Q: What chemical problem does this site pose?

A: The target, a nucleoside phosphorylase domain-containing protein from a Chthoniobacterales bacterium, presents a largely helical surface where leucines and isoleucines lie beside arginines. A binder has to cover greasy side chains while accommodating positive charges. All structures and binding effects here come from computed prediction, not laboratory measurement.

Q: These are the sequences of the target and our first parent, a 71-residue minibinder.

Target: MIAITFALPTESSGVRRLLVRNAQDAPNSGMLNGRPVQIFHTGVGERVSTPRIEKFLERRGLSYLISAGFAGALDPELRVGDVVMGSNFSSASLVRAANFGSQASIRVGKLISSSQIVESCDARAQLARSDGAIAVDMETEGIARACAQADLPMLALRAISDTADAPFPAPARVLFDIEKQRTVALRLVLHLIREPAAIRRLLRFRRQIDLARQALTTAISNAVASIPKDAASQRAGSM

Starting binder: SSRRSAFRAFLRSLLRAQGVSPEDTEKPTQALTDAVRAAANDDDDDDDDDDDDDDYALLAALIGLLFFLFN

Predicted structure:
Amino acid sequence: MIAITFALPTESSGVRRLLVRNAQDAPNSGMLNGRPVQIFHTGVGERVSTPRIEKFLERRGLSYLISAGFAGALDPELRVGDVVMGSNFSSASLVRAANFGSQASIRVGKLISSSQIVESCDARAQLARSDGAIAVDMETEGIARACAQADLPMLALRAISDTADAPFPAPARVLFDIEKQRTVALRLVLHLIREPAAIRRLLRFRRQIDLARQALTTAISNAVASIPKDAASQRAGSM
Amino acid sequence: SSRRSAFRAFLRSLLRAQGVSPEDTEKPTQALTDAVRAAANDDDDDDDDDDDDDDYALLAALIGLLFFLFN
Repeated sequence: MIAITFALPTESSGVRRLLVRNAQDAPNSGMLNGRPVQIFHTGVGERVSTPRIEKFLERRGLSYLISAGFAGALDPELRVGDVVMGSNFSSASLVRAANFGSQASIRVGKLISSSQIVESCDARAQLARSDGAIAVDMETEGIARACAQADLPMLALRAISDTADAPFPAPARVLFDIEKQRTVALRLVLHLIREPAAIRRLLRFRRQIDLARQALTTAISNAVASIPKDAASQRAGSM
Repeated sequence: SSRRSAFRAFLRSLLRAQGVSPEDTEKPTQALTDAVRAAANDDDDDDDDDDDDDDYALLAALIGLLFFLFN
């Protein structure tokens, strides 16, 4: 069983549509490229995601985990729809085994996780200078710690949803409430009434999300198809 | 227009789903519906002067995506 984690359902919907399922399958589970897969939603940020992933990993029969989702670019060369494979969080055996075929937008580099949404160009530039990371998310470090504690190999795959030089279309608190783990619709509606120019920025942002989801879905499908069922044991003593 | 009316109904339904009372939905729904129309009447002249129905449909789809997938 391959576990694939996402923070939110908007990140997983492409993979969920690829699952071959029968009526008896649990929600968010099925076959992907002939491999049994369980999708799990962690929520946003370490405070909620770490307890959820720790409980999820009490189950048996997992061969490896893919930490998947969107990320913000710290490297100014990264474009929306590029997929970052976070080498600093990923098991070497899975990195070697994964083959993305003709997908040209794969980047290997350092991924960091932040406790706060990194909204501004200046904050991203400071992180890029001080940390050397190419992308930032909010969950993968906590997931990596939980996987290490469970002795479970892990691969980090994150699609760029927003670039280093393109701010969010509205303040983060308008787009997502971390405490409630949802968008507060009235807050969004009131913001758009006050600042109608944000409407067009939101429409552009939706296109970015769609592109990132498609690239993420393709990358995950390729990784699952190419990583052997025994990838974690393949690092042992072969000639 | 029928798309404008659908957008208003969608916004009211979305706010109701998050616990806003029916009577508290009307003013913000109307105000945003009017703001979308005002934004569509901008002097950009990209394609067509009467395409505010497309903006309603696209914004409804975006808001629904944010609401559905974050709830």

How do they meet?

A: Binder helix 1 rests on the target's A185 and L186, helix 2 on its L186, V189, L192 and I193, and helix 3 reaches from its R200 to its T10 and R182.

Q: In the first step, does A31I+L65M reduce the binder's affinity?

A: Yes, predicted affinity falls sharply, and the parent stays. A31 in helix 2 sits against the target's I193, while L65 in helix 3 grazes its T10, R206 and R213. The variant has no reliable pose. Isoleucine may crowd a close fit, but either mutation could be responsible.

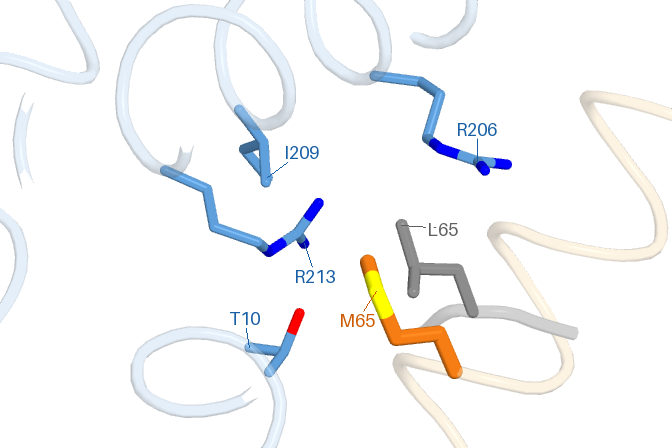
L65M near the target's T10, R206, I209 and R213, with the old side chain gray, the new one orange and target residues blue. The close-ups each come from a single predicted structure, whose polar contacts are dashed; the text counts only contacts that most of the models share.

Q: Is Q18E+L32Y a gain or a loss?

A: Seemingly a large loss, with no dependable modelled pose. Q18 in helix 1 hydrogen-bonds to the backbone of the target's T183 and A185, and L32 in helix 2 nestles against its V189, L192 and I193. Glutamate lacks the amide's hydrogen-bond donor, and tyrosine brings bulk and a hydroxyl to a greasy patch. Either could hurt; both are dropped.

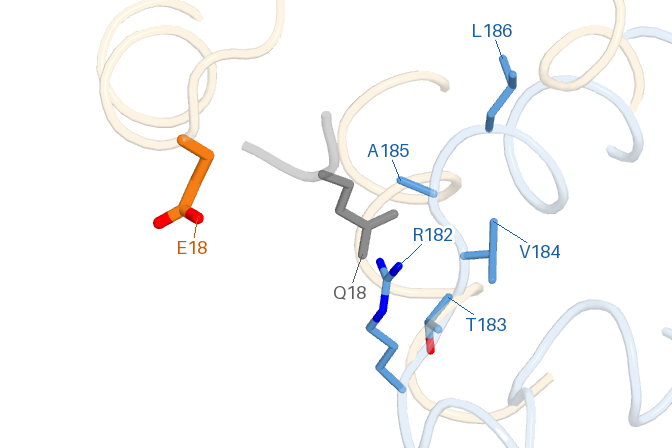
Q18E, laid onto the parent's pose, near target residues R182 to L186.

Q: What is the expected effect of A35F?

A: It is expected to diminish binding, so alanine stays. A35 in helix 2 has no consistent contact, whereas phenylalanine reaches the target's I193 and P196. Binder P28 gains the target's L190, but binder D55 loses its salt bridge to R200. The ring may gain contact at the expense of the overall fit.

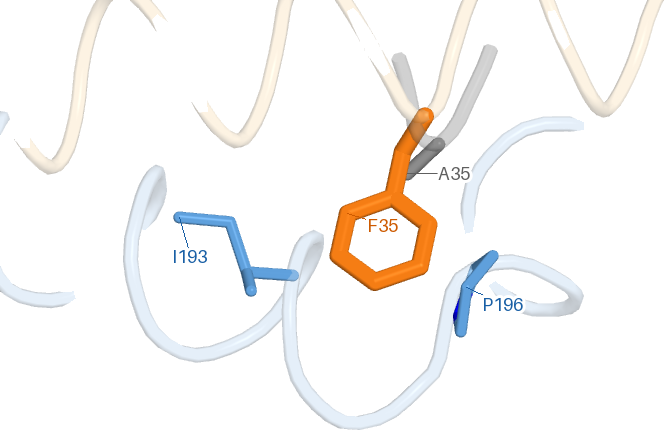
A35F with the target's I193 and P196.

Q: Is binding enhanced by L11K+V36F?

A: No, it is predicted to be greatly diminished, and neither is kept. L11 in helix 1 and V36 in helix 2 only brush the target's V189 and I199, respectively. The variant cannot be placed with confidence. Charge or bulk might disturb the binder's own packing, though their effects cannot be separated.

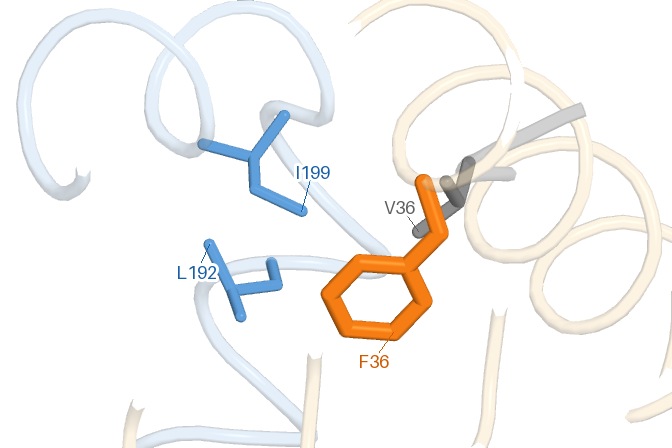
V36F near the target's L192 and I199.

Q: Briefly: L69D and binding?

A: Essentially no predicted effect, so the parent stands. L69, near the end of helix 3, touches the target's T10; aspartate touches both P9 and T10. This position apparently does not need a hydrophobic side chain.

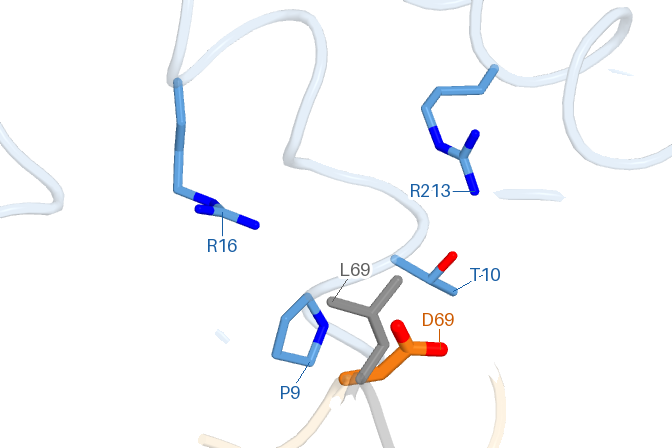
L69D with the target's P9, T10, R16 and R213.

Q: Does V36D+L59W lower affinity?

A: Yes, computed affinity drops steeply, and the pair is discarded. V36 lightly touches the target's I199, and L59 in helix 3 its I199 and L203. No trustworthy pose remains. Aspartate is costly to bury and tryptophan needs room, so either might be unsuited to this hydrophobic area.

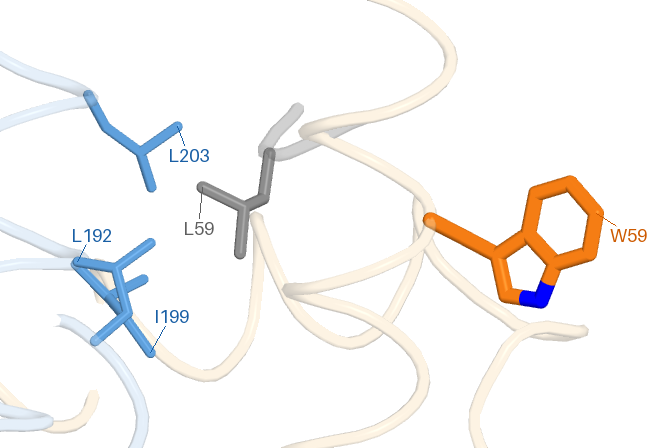
L59W, laid onto the parent's pose, near the target's L192, I199 and L203.

Q: Gain or loss for L66S+L69Y?

A: A loss in the prediction, so the parent remains. L66 in helix 3 skims the target's T183 and L188, whereas serine meets R182. Tyrosine at 69 trades the target's T10 for L8. The pose moves, and binder D42 replaces D55 as the partner of target R200. Since position 69 tolerates aspartate, losing L66 is a suspect, but tyrosine's bulk could also be the cause.

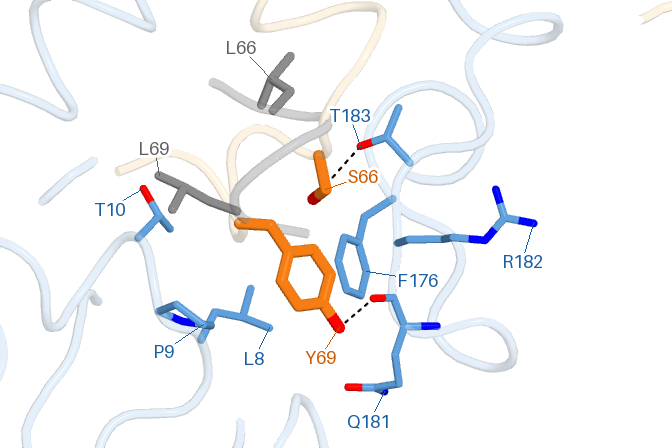
L66S and L69Y near the target's L8, T10, R182 and T183.

Q: What should we expect from A39N+L62F?

A: No real effect on binding is expected, and neither carries forward. A39 in helix 2 hardly reaches the target's R200; asparagine lies against it and hydrogen-bonds to it and to the P196 backbone. Phenylalanine at 62, in helix 3, keeps leucine's contacts with target L202 and R206 and adds F205. The binder's D55 bridge disappears. More contacts bring no net benefit here.

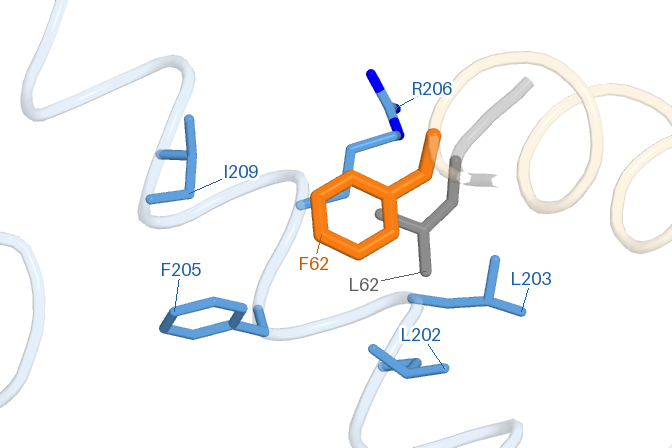
L62F with the target's L202, F205 and R206.

Q: Does P28D+F70L enhance binding?

A: No, modelled binding is much diminished, with no credible pose, so both are dropped. P28 in helix 2 rests on the target's L186, and F70 at the tip of helix 3 on its R182 and T183. One mutation puts charge against a leucine and the other removes an aromatic face; either could matter.

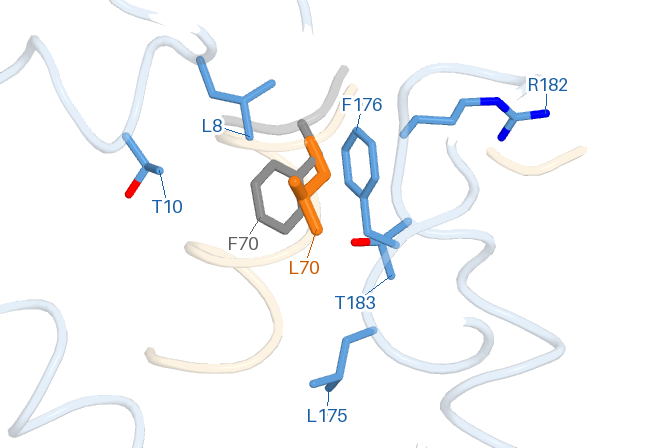
F70L, laid onto the parent's pose, near the target's F176, R182 and T183.

Q: And L62I, briefly?

A: No appreciable computed effect; leucine stays. Isoleucine gives up the contacts with target L202 and R206 without steady replacements, and the binder's D55 bridge goes too. These interactions appear dispensable.

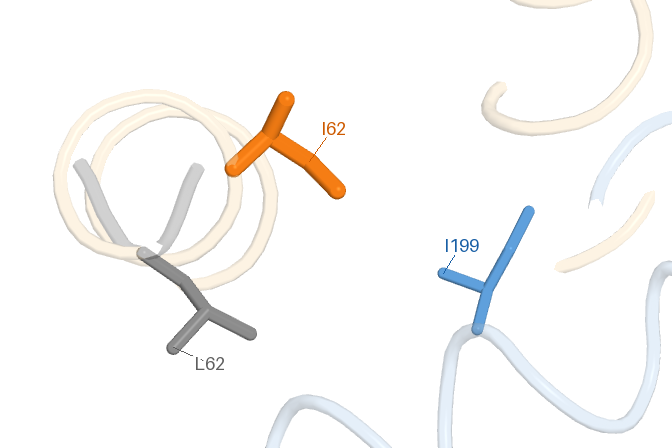
L62I with the target's I199, the old binder laid onto the new pose.

Q: Does A35E reduce affinity?

A: Yes, predicted affinity decreases greatly, and the parent is unchanged. Alanine has no regular partner, yet glutamate leaves the pose uncertain. With phenylalanine also unfavorable, this position near the target's I193 and P196 probably needs a small side chain, and charge may add a further penalty.

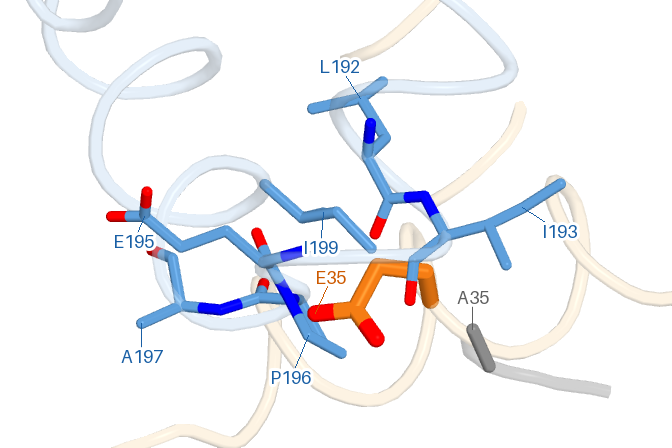
A35E, laid onto the parent's pose, near the target's I193, E195 and P196.

Q: Is L11W a gain or a loss?

A: A large predicted loss, with no convincing pose, so it is set aside. L11's faint contact with target V189 does not explain that. Leucine may support the binder's helical packing, which would also fit the result of L11K+V36F.

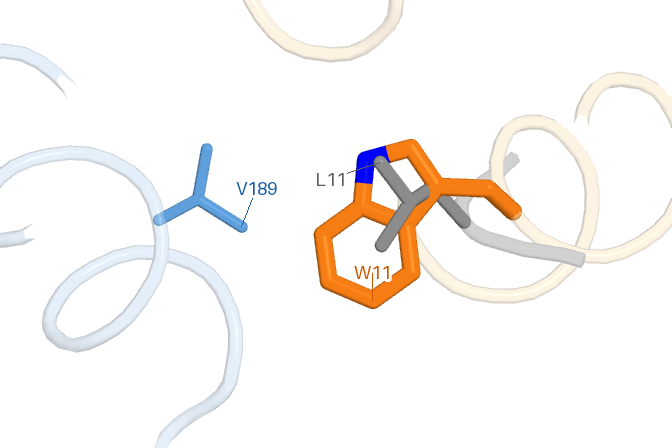
L11W near the target's V189.

Q: What effect is expected of A61E?

A: It is expected to enhance binding and becomes the parent. A61 in helix 3 scarcely touches the target's R206. Glutamate lays its carbon chain against target L203 and forms a salt bridge with R207, plausibly suiting both the greasy and the charged character of the site. The pose shifts: binder A35, L58 and L65 gain target P196, I199 and L202, respectively, while binder L62 loses its contacts and D55 its bridge.

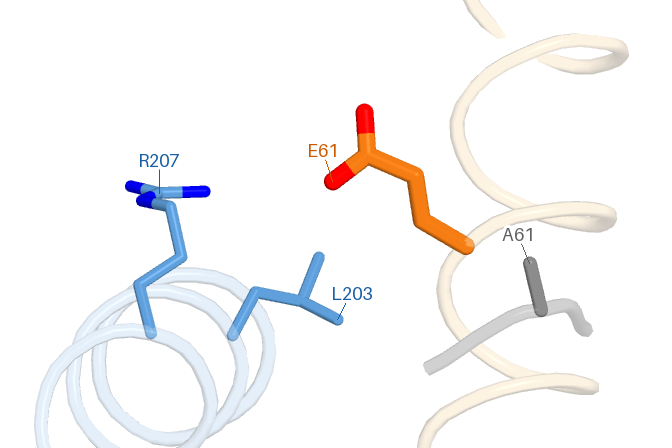
A61E with the target's L203 and R207, the old binder laid onto the new pose.

Q: Is binding enhanced by A39V+F68M?

A: Yes, the model has it enhanced, and both join A61E in the parent. Valine packs against the target's P196 and R200, where alanine had a backbone hydrogen bond to R200. Methionine in helix 3 keeps phenylalanine's contacts with target R206 and I209 but releases T10. Binder E61 gains a backbone hydrogen bond with R206, and binder L58 leaves I199. Valine's added surface or methionine's flexibility may help; neither can be credited alone.

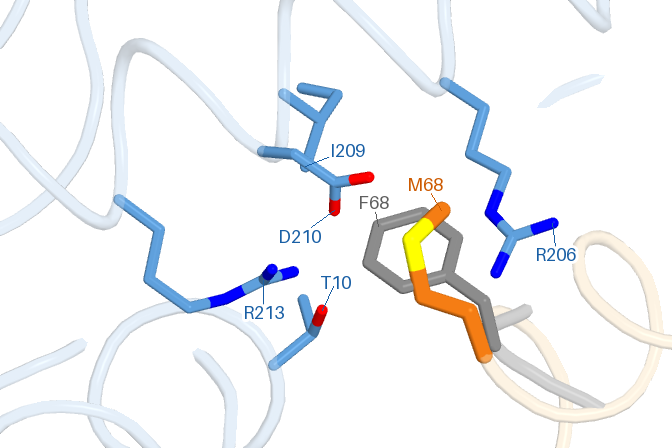
F68M near the target's T10, R206 and I209.

Q: Briefly: L58P and binding?

A: It impairs predicted binding and is not kept. L58 in helix 3 lies on the target's L203; with proline there is instead a backbone hydrogen bond to R206. The pose shifts, bringing binder V36 and V39 onto target I199 and binder D55 onto L203. However, binder A35 loses P196, and E61 loses L203 and its hydrogen bond with R206. Proline lacks a backbone NH and may distort the helix.

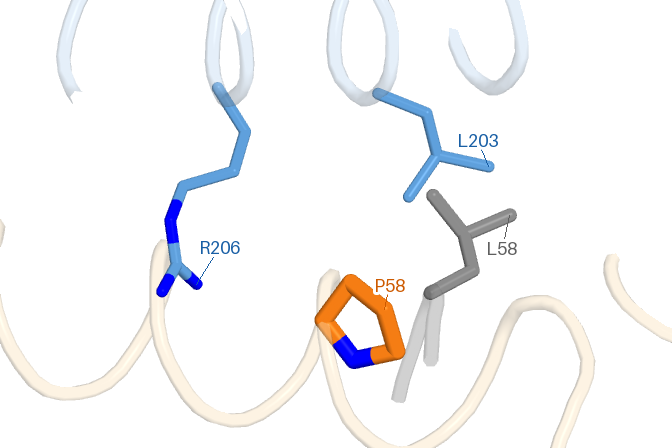
L58P with the target's L203 and R206, the old binder laid onto the new pose.

Q: Which design is best overall?

A: The one carrying A39V+A61E+F68M. Its predicted binding is far better than the start's, and its interface is modelled confidently.

Final binder: SSRRSAFRAFLRSLLRAQGVSPEDTEKPTQALTDAVRAVANDDDDDDDDDDDDDDYALLAELIGLLFMLFN

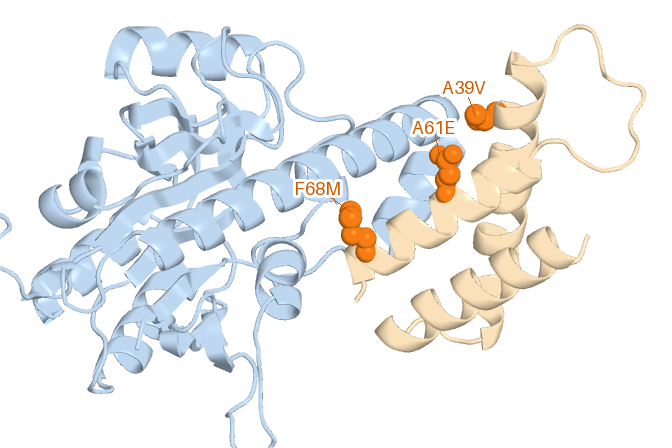
The final complex, with the target pale blue, the binder pale orange and the changed side chains as orange spheres.

Q: What does this target want from a binder?

A: The predictions favor nonpolar cover along the target's helices: binder L14, L15, V20 and P28 around A185 and L186; A31 and L32 over V189, L192 and I193; and L58 and L65 around L202 and L203. They also favor V39 against target P196 and R200 together with M68 against R206 and I209.

Near the target's R182 to A185, the best model retains binder Q18's hydrogen-bonding amide and F70's ring. Its acids meet arginines: binder E61 with target R207, the one improvement isolated by a single mutation, and binder D43 with R200.

Binder positions 62 and 69 tolerate some change. The predictions disfavor bulk or negative charge at 35, tryptophan at 11 and proline at 58. Paired mutations also suggest, less certainly, avoiding charge or large rings at 32 and 36.